User: Which surface of the target does this antibody Fv cover? The target is large ribosomal subunit protein bL25 from Candidatus Erwinia haradaeae.

Target sequence: MFIIHAESRKTYGTGSSRRLRRADKLPAIIYGRKITPWPIMLNQDLIMNIQSKIHFYKEILTIIIDGTEIPVKVHAIQRHPFKDKLQHIDFIRME

Starting Fv: VH: EVQLLESGGGLVQPGGSLRLSCAASGFSVDDYHMAWVRQAPGKGLEWVSLLDVDDGKPYYADSVKGRFTISRDNSKNTLFLQMNRLRVEDTAVYFCVRLVLSPEDGEELWGRGTLVTVSS VL: DIQMTQSPSTLSASVGDRVTMTCRASQTIILALAWYQQKPGKAPKLLIYQASNLLSGIPSRFSGSGSGTEFTLTISSLQPDDVATYYCQQDYKKSTFGLGTKVEIK

Predicted complex (target, then binder):
Amino acid sequence: MFIIHAESRKTYGTGSSRRLRRADKLPAIIYGRKITPWPIMLNQDLIMNIQSKIHFYKEILTIIIDGTEIPVKVHAIQRHPFKDKLQHIDFIRME
Amino acid sequence: EVQLLESGGGLVQPGGSLRLSCAASGFSVDDYHMAWVRQAPGKGLEWVSLLDVDDGKPYYADSVKGRFTISRDNSKNTLFLQMNRLRVEDTAVYFCVRLVLSPEDGEELWGRGTLVTVSS
Amino acid sequence: DIQMTQSPSTLSASVGDRVTMTCRASQTIILALAWYQQKPGKAPKLLIYQASNLLSGIPSRFSGSGSGTEFTLTISSLQPDDVATYYCQQDYKKSTFGLGTKVEIK
């Protein structure tokens, strides 16, 4: 089982995501179950270490934001075509 | 409406140079990773170059490093690929590509391509 | 680099047939596989991402499956509009494409 610590982000859109990636943060979003999408940010290196494991994609993950636990699955990942770097992750809520 | 329009392809001899242009409309080229992908006749696709919006650095396939230069002109909203010391194996259709950085940024966008033929 | 091998190189089938083509990676790419459709004289069009996620607007007769090193694209009932070359692409490391499977109608 994977437990992932994340932070809420106040800003959204292309410029905001660019600033996060420049700061070695991984922009992401949690959506689904008719709940308002929740933009978040993750640690790039920590996620990069676990994204090579098939169970990261197949299992329900727990995202922890300010003590709140959210069960999710990885829905989509955007990667850089020339270097080993993640660009963005979509998580879908499992409830 | 969002579009990419490549131009500048043509016939050139080995050792020659050519400059490709990709005019973008409906979005700003400095907000996205912008790339060139090529397809040799009857062959698959190959990533050629990318201009990374996050670190500001260009990236190149090993086969073109030192010969090709990717750049942009934000005032014209245009991406360029300067190709020097061209070889026969550089013969391909060259596509301009806007990468998706997140689902909220829309879909991956491809131009129609421009043909480069390197032949003596 | 990760090499992508597609088979068959050419596939002929009748309208209505179930069509299956495969893509094999030289090392594991987990689920980081996309399928593109390319018609003559056109740019490639993304159909499927992350092995099995159908892009919005793509007909439901297209489906993808697989993980690790072996992946399959299936067209449940081939239509004339599906005549094209299909490419797989891995984006796990230093993104690479397969050489394509050309689909034709008998």
């Amino acid at each position: 089982m994977f437990i992932i610590h994340a932070e809420s982000r106040k800003t959204y859109g292309t410029g905001s995501s660019r600033r996060l990636r420049r700061a070695d943060k991984l922009p992401a979003i949690i959506y689904g179950r008719k709940i308002t999408p929740w933009p978040i940010m993750l640690n790039q290196d920590l996620i990069m270490n676990i994204q090579s494991k098939i169970h990261f994609y197949k299992e329900i993950l727990t995202i922890i934001i300010d003590g709140t636990e959210i069960p999710v699955k990885v829905h989509a990942i955007q990667r850089h075509p020339f270097k080993d770097k993640l660009q963005h992750i979509d998580f879908i809520r499992m409830e | 409406e969002v579009q990419l329009l490549e131009s500048g392809g043509g016939l050139v001899q080995p050792g020659g140079s050519l400059r490709l242009s990709c005019a973008a409309s409906g979005f700003s080229v400095d907000d996205y990773h912008m790339a060139w992908v090529r397809q040799a006749p009857g062959k698959g696709l190959e990533w050629v170059s990318l201009l990374d919006v996050d670190d500001g650095k260009p990236y190149y396939a090993d086969s073109v490093k030192g010969r090709f230069t990717i750049s942009r002109d934000n005032s014209k909203n245009t991406l360029f690929l300067q190709m020097n010391r061209l070889r026969v194996e550089d013969t391909a259709v060259y596509f301009c590509v806007r990468l998706v950085l997140s689902p909220e940024d829309g879909e991956e966008l491809w131009g129609r391509g421009t043909l480069v033929t390197v032949s003596s | 680099d990760i090499q992508m091998t597609q088979s068959p190189s050419t596939l002929s089938a009748s309208v209505g047939d179930r069509v299956t083509m495969t893509c094999r990676a030289s090392q594991t790419i987990i689920l980081a596989l996309a399928w593109y459709q390319q018609k003559p004289g056109k740019a490639p069009k993304l159909l499927i991402y992350q092995a099995s996620n159908l892009l919005s607007g793509i007909p439901s007769r297209f489906s993808g499956s697989g993980s690790g090193t072996e992946f399959t694209l299936t067209i449940s009932s081939l239509q004339p509009d599906d005549v094209a070359t299909y490419y797989c692409q891995q984006d796990y490391k230093k993104s690479t494409f397969g050489l394509g499977t050309k689909v034709e109608i008998k």

Expert: The heavy chain covers a basic helix bearing Arg18, Arg21 and Arg22, plus the loop from His80 to Lys83. The light chain shares that loop and reaches Ser52, Ile54, Tyr57 and the strand from His75 to Arg79. All structures and outcomes here are computed, not measured. Numbering is sequential along each chain, and binder residues are marked heavy or light.

User: The first step is heavy L50P/D54E/L101I. Heavy Leu50 rests on Pro81 and Phe82, while heavy Asp54 pairs with Arg21 and heavy Leu101 leans on it. What happens?

Expert: Predicted affinity is much lower. The glutamate keeps the salt bridge, but the isoleucine shifts to Gln87 and the proline loses Pro81. Proline may distort its strand and loosen the grip on the target loop.

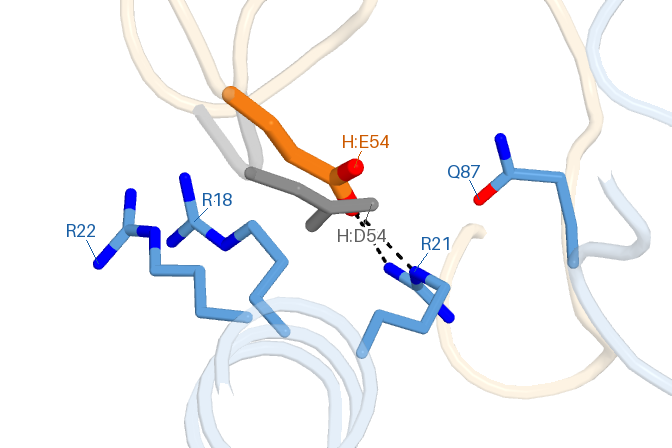
Heavy D54E near Arg18, Arg21 and Arg22, with the old side chain gray, the new one orange and target residues blue. Here and below, any dashes link polar atoms that lie close in one sampled model; a bond that most other predictions lack is treated as absent in the text.

User: And heavy D55E/L101Y with light K93R? Heavy Asp55 pairs with Lys83, heavy Leu101 touches Arg21, and light Lys93 grazes Asp84.

Expert: This ranks about level with the parent. The glutamate holds Lys83, the tyrosine lies against Gln78, Pro81 and Gln87, and the arginine pairs with Asp84. Heavy Asp52 loses its Lys83 salt bridge, perhaps offsetting the gains.

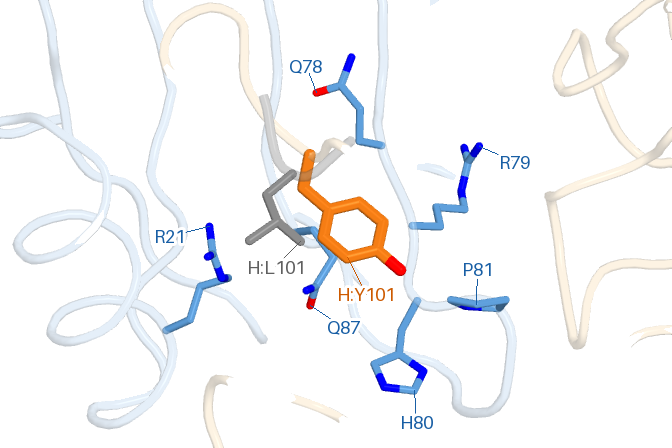
Heavy L101Y among Arg21, Gln78, Pro81 and Gln87.

User: What about heavy D30H/Y59S with light Y92N? Heavy Asp30's backbone bonds to Arg18, heavy Tyr59 covers His80, Phe82 and Lys83, and light Tyr92 touches Ser52.

Expert: It scores far below the parent, and the complex cannot be modelled reliably. Losing heavy Tyr59's broad ring and its hydrogen bond to Lys83 is a plausible cause, though unproven.

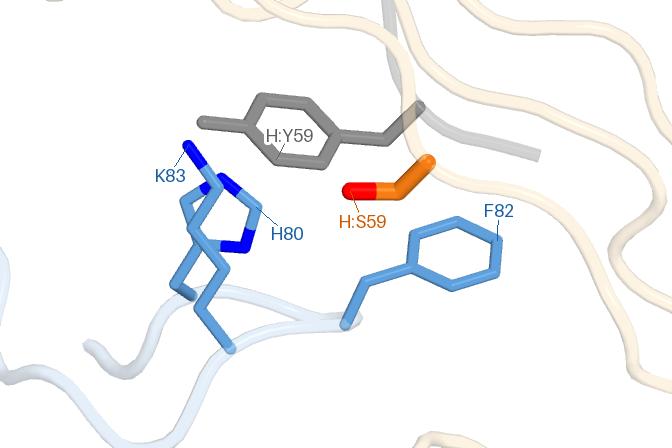
Heavy Y59S beside His80, Phe82 and Lys83.

User: Next is heavy D52Q/V53Q with light D91Q. Heavy Asp52 engages His80 and Lys83, heavy Val53 touches Arg18, and light Asp91 pairs with Arg79.

Expert: These edits are expected to reduce affinity. The heavy glutamines hydrogen-bond to His80 and the Arg18 backbone, but the salt bridges to Lys83 and Arg79 disappear. Neutral amides probably cannot replace acids here.

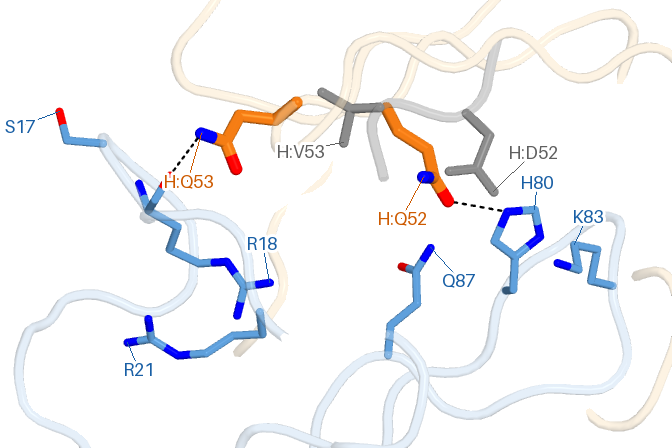
Heavy V53Q/D52Q near Arg18, His80 and Lys83.

User: How about heavy D105E with light D91S/Y92R? Heavy Asp105 has no stable contact, light Asp91 holds Arg79, and light Tyr92 meets Ser52.

Expert: The design ranks worse. The glutamate gains a salt bridge to Arg21 and the arginine still touches Ser52, but the serine scarcely reaches Arg79. Removing an acid and adding a base near Arg79 likely costs more than is gained.

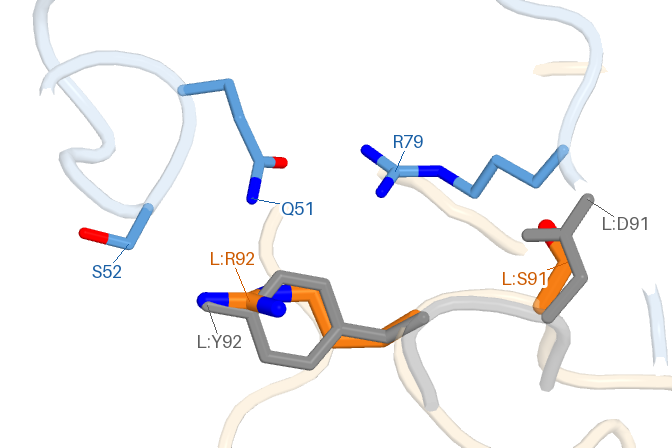
Light Y92R/D91S with Gln51, Ser52 and Arg79.

User: Take heavy D31Y/V53A with light L31F. Heavy Asp31 pairs with Arg18, heavy Val53 rests against it, and light Leu31 lies on Ile54 and Tyr57.

Expert: The set is predicted to be tolerated. The tyrosine touches Thr14 but gives up the salt bridge, the alanine's backbone bonds to Arg18, and the phenylalanine extends to Lys58. Added packing may balance the lost charge.

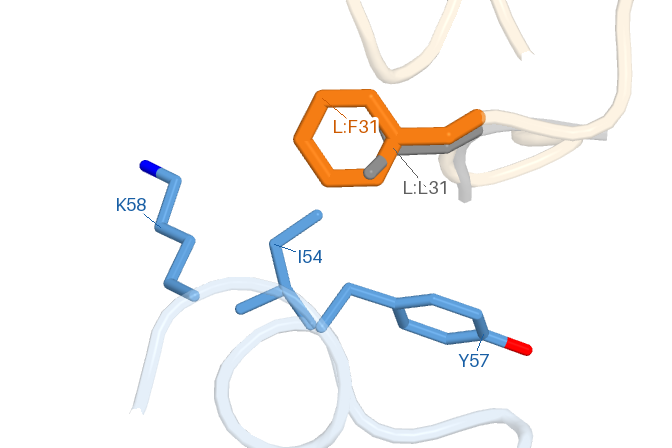
Light L31F against Ile54, Tyr57 and Lys58.

User: And heavy D30H/S102T with light Y92H? The old residues contact Arg18, His88 and Ser52, respectively.

Expert: Predicted affinity is lower. Both heavy positions keep their contacts, while light His92 leaves Ser52 and heavy Tyr59 loses its bond to Lys83. That bond may matter, but the contacts single out no edit.

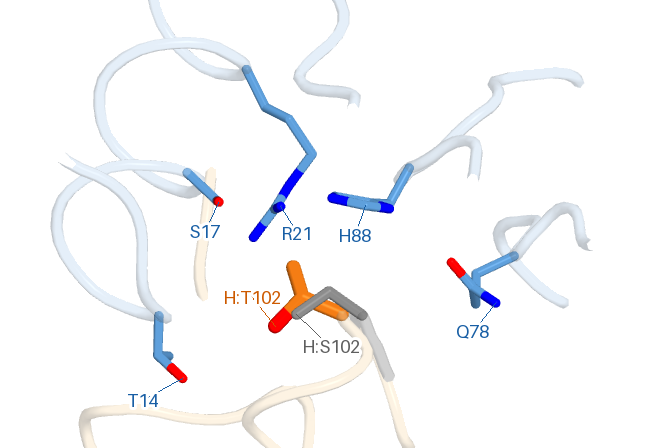
Heavy S102T near Arg21, Gln78 and His88.

User: What of heavy D30E/D54E with light K93H? Heavy Asp30 bonds to Arg18, heavy Asp54 to Arg21 and Arg22, and light Lys93 brushes Asp84.

Expert: Predicted affinity is essentially unchanged. Heavy Glu30 disengages, heavy Glu54 retains the Arg21 salt bridge, and the histidine hydrogen-bonds to Asp84. Either acid seems workable at heavy 54, which points toward the other edits in the first step.

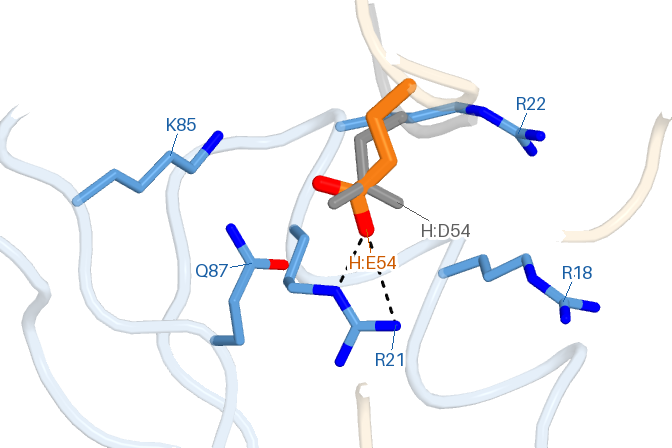
Heavy D54E alongside Arg18, Arg21 and Arg22.

User: Consider heavy D52K/L101N/E104K. Heavy Asp52 holds His80 and Lys83, heavy Leu101 touches Arg21, and heavy Glu104 skims Ile29.

Expert: This is predicted to be severely damaging, and no trustworthy arrangement emerges. Turning acids into lysines against such a basic surface probably causes repulsion.

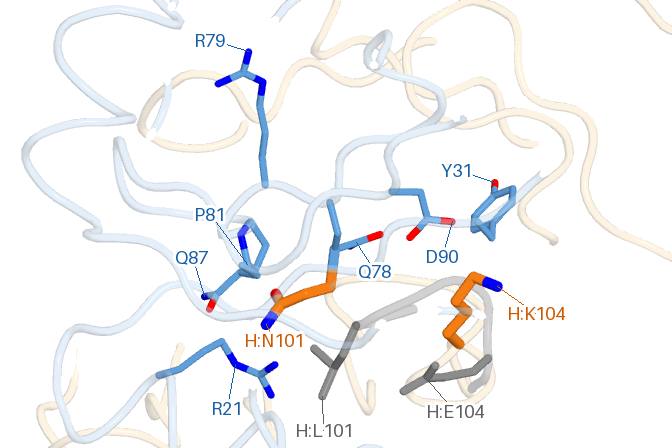
Heavy L101N/E104K with Arg21, Tyr31, Gln78 and Asp90.

User: And heavy D52N/E104G with light Y49K? The heavy residues start as before, and light Tyr49 rests on Ala76.

Expert: It ranks far worse. The asparagine turns to Gln87, the glycine's backbone bonds to Asp90, and the lysine hardly meets Ala76. Heavy Asp55 and Tyr59 also lose their bonds to Lys83, suggesting that this network depends on an acid at heavy 52.

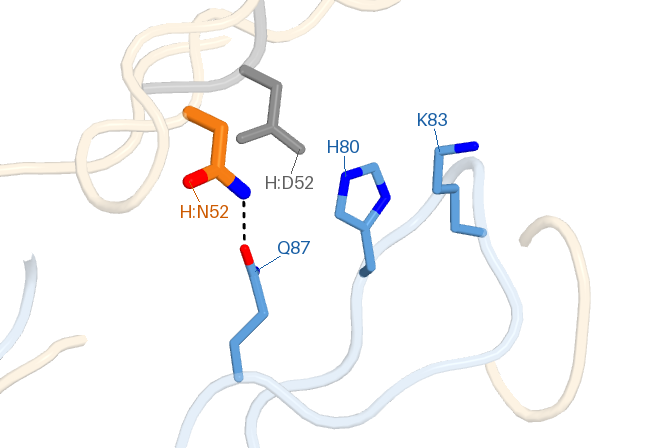
Heavy D52N near His80, Lys83 and Gln87.

User: How does heavy S28T/H33W with light I30F fare? Heavy Ser28 has no lasting contact, heavy His33 bonds to Gln87, and light Ile30 touches Ser52, Ile54 and Tyr57.

Expert: It scores about even with the parent. The threonine stays unengaged, the tryptophan trades the hydrogen bond for packing on His80 and Gln87, and the phenylalanine adds Lys53. Both larger rings apparently fit, without net benefit.

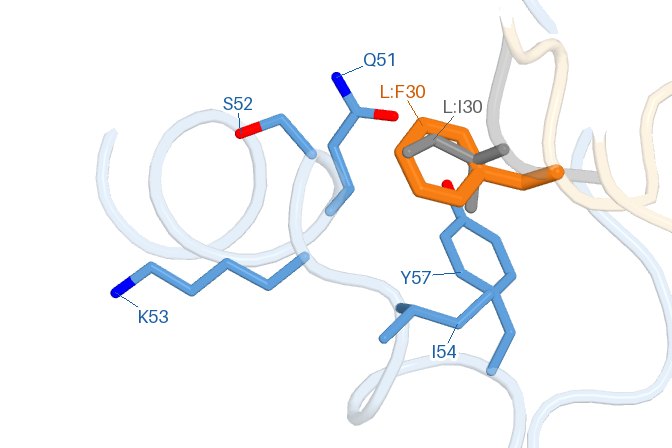
Light I30F against Ser52, Lys53, Ile54 and Tyr57.

User: Now heavy D52E/D54K with light S95K. The heavy aspartates pair with Lys83 and Arg21, and light Ser95 meets Pro81, with a hydrogen bond between their backbones.

Expert: Predicted affinity is far lower. Light Lys95 preserves the Pro81 contacts, but heavy Glu52 keeps only His80, and heavy Lys54 sits near the like-charged Arg18. Repulsion and lost salt bridges are the likely causes.

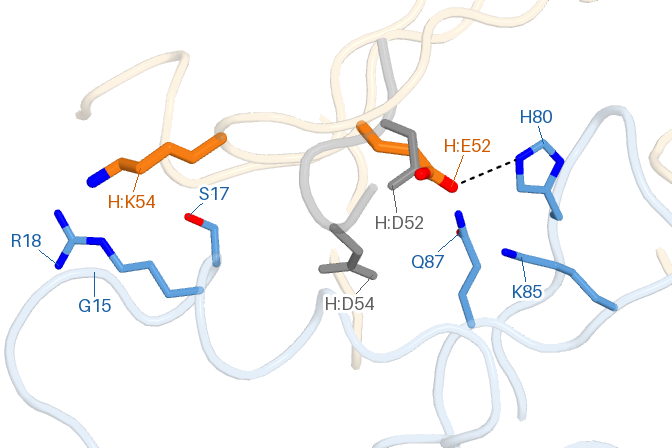
Heavy D54K/D52E near Arg18 and His80, with the old binder laid onto the new pose.

User: What about heavy V53W/D54E with light Y92S? Heavy Val53 and Asp54 face the arginine-rich helix, and light Tyr92 touches Ser52.

Expert: The design scores far below the parent, with no dependable model of the complex. Since heavy D54E appeared in a tolerated set, suspicion falls on tryptophan crowding the helix or on the shrunken light 92.

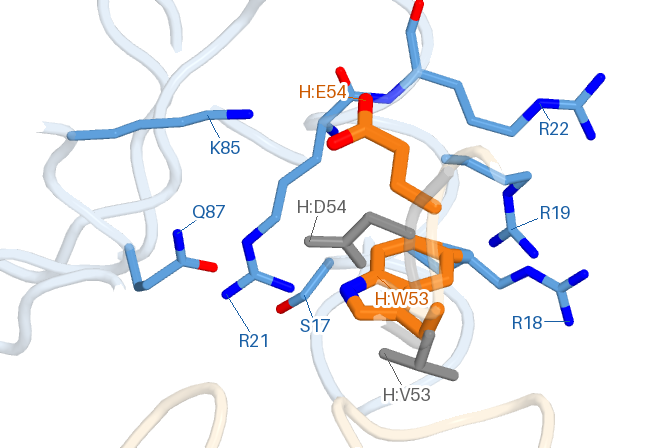
Heavy D54E/V53W beside Arg18, Arg21 and Arg22.

User: And heavy D105T with light N53Y/S95H? Heavy Asp105 lacks a stable partner, light Asn53 bonds to the His75 backbone, and light Ser95 meets Pro81.

Expert: These edits are expected to enhance affinity, and all carry forward into the new parent. The threonine stays unengaged and the tyrosine lies against His75. The histidine keeps Pro81 while packing on Arg79 and bonding to its backbone. Nearby, light Lys93 pairs with Asp84 and light Lys94 touches Phe82. A closer fit around this loop may explain the gain.

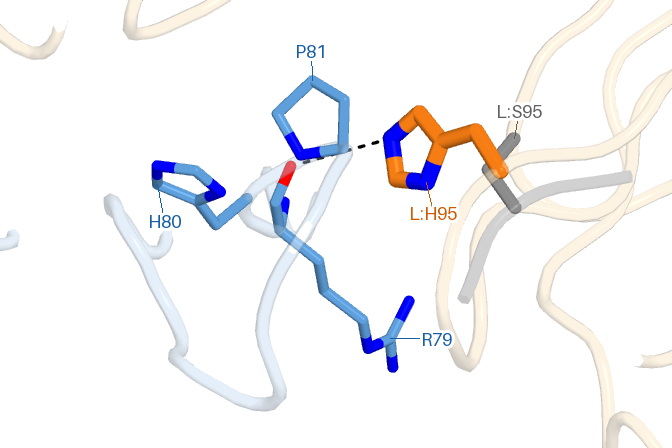
Light S95H with Arg79, His80 and Pro81.

User: From that parent, what does heavy S102F with light I30Y/H95S do? Heavy Ser102 now bonds to Asp90, light Ile30 covers Ser52, Ile54 and Tyr57, and light His95 holds Arg79 and Pro81.

Expert: It is expected to reduce affinity sharply. The tyrosine adds Lys53 and a bond to the Ser52 backbone, but the phenylalanine leaves Asp90 for Tyr12, Arg21 and Pro27, and the serine releases Arg79. The reversion may contribute, as may bulk displacing the heavy loop.

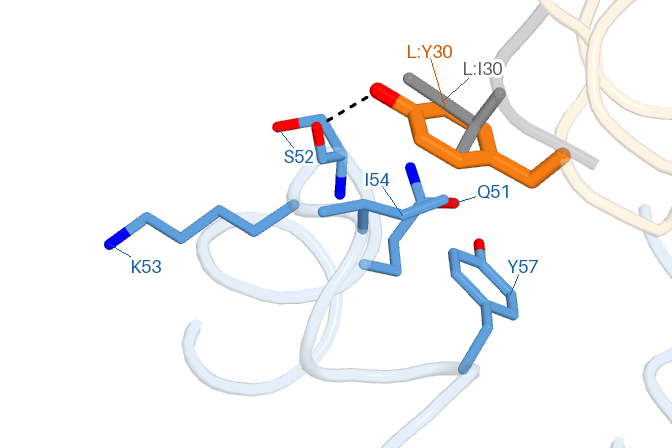
Light I30Y beside Ser52, Lys53, Ile54 and Tyr57.

User: And heavy L50E/D52I/E104S? Heavy Leu50 sits on Pro81 and Phe82, heavy Asp52 holds His80 and Lys83, and heavy Glu104 now lies on Tyr31 and His75.

Expert: This ranks much worse. The glutamate only grazes Pro81, the isoleucine touches His80 and Pro81, and the serine keeps just Tyr31. The bonds to Lys83 vanish. Charge now faces a nonpolar patch and a hydrocarbon replaces an acid, both probably mismatches.

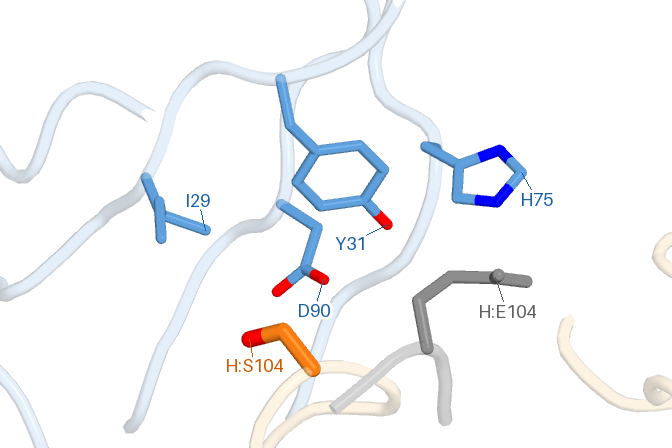
Heavy E104S near Tyr31, His75 and Asp90.

User: What of light L31F/Y92M/K94R? Light Leu31 touches Ile54 and Tyr57, light Tyr92 touches Ser52, and light Lys94 touches Phe82.

Expert: The trio is predicted to be tolerated, so the parent stays. The phenylalanine again reaches Lys58, the arginine keeps Phe82, and the methionine leaves Ser52. That Ser52 contact therefore seems dispensable.

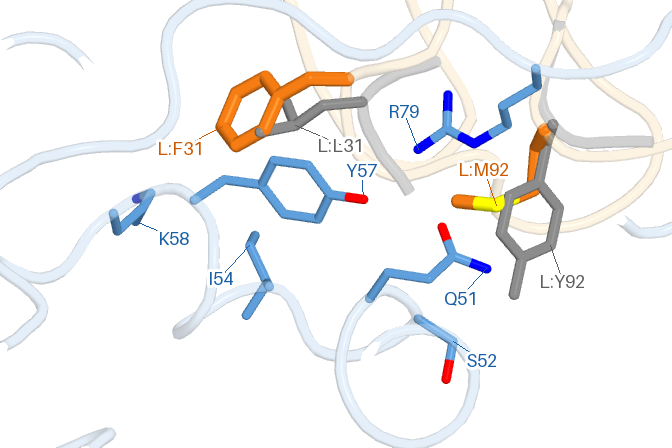
Light L31F/Y92M among Ser52, Ile54, Tyr57, Lys58 and Arg79.

User: How about light Y49F/Q50L/Y53M? Light Tyr49 bonds to His75 and rests on Ala76, light Gln50 touches Tyr57, and light Tyr53 touches His75.

Expert: Predicted affinity is higher, and these edits are kept. Phenylalanine, leucine and methionine lie on Ala76, Tyr57 and His75, respectively, and the hydrogen bond is gone. Nonpolar side chains may be cheaper to bury here, though no single edit can be credited.

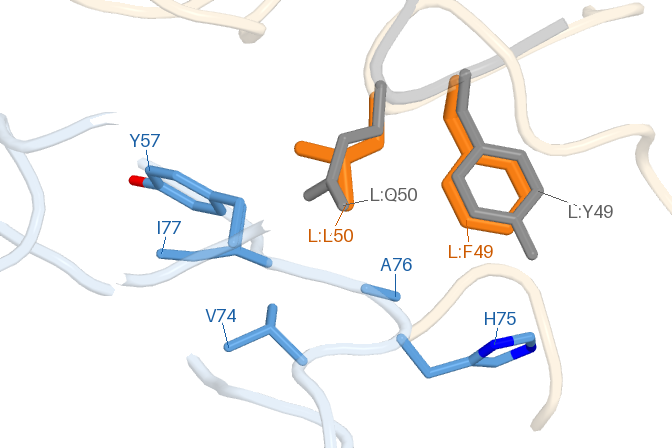
Light Q50L/Y49F against Tyr57, His75 and Ala76.

User: Which design ranks best overall, and what does this target want?

Expert: That design does. It carries heavy D105T and light Y49F/Q50L/N53M/S95H, scoring above the start with a confidently predicted interface.

Final Fv: VH: EVQLLESGGGLVQPGGSLRLSCAASGFSVDDYHMAWVRQAPGKGLEWVSLLDVDDGKPYYADSVKGRFTISRDNSKNTLFLQMNRLRVEDTAVYFCVRLVLSPETGEELWGRGTLVTVSS VL: DIQMTQSPSTLSASVGDRVTMTCRASQTIILALAWYQQKPGKAPKLLIFLASMLLSGIPSRFSGSGSGTEFTLTISSLQPDDVATYYCQQDYKKHTFGLGTKVEIK

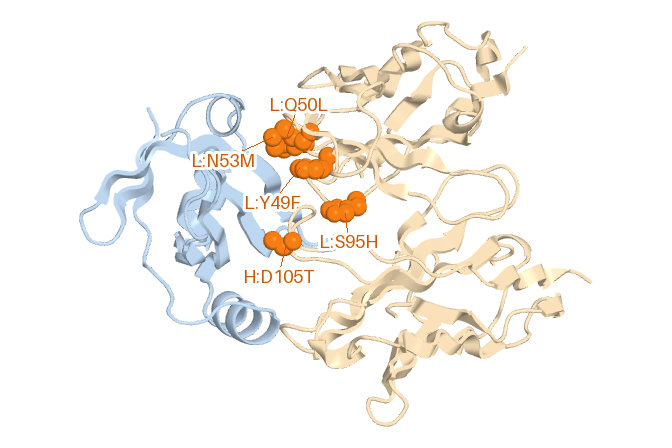
The whole final complex, with the target pale blue, the binder pale orange and side chains that differ from the start as orange spheres.

Edits always came in groups, so individual roles are inferred. The predictions favor acids facing the target's basic residues: heavy Asp52 and Asp55 at Lys83, an acid at heavy 54 for Arg21, and light Asp91 at Arg79. Every set replacing heavy Asp52 ranks worse, even with glutamate.

Around the His80–Lys83 loop, they favor nonpolar heavy Leu50, aromatic heavy Tyr59 and light His95, which also reaches Arg79. On the light side, they favor hydrophobic residues at 49, 50 and 53 over Ala76, Tyr57 and His75, while light 31 accepts leucine or phenylalanine.

They argue against lysine in place of the heavy-chain acids, proline or charge at heavy 50, and, more tentatively, large rings at heavy 53 or 102.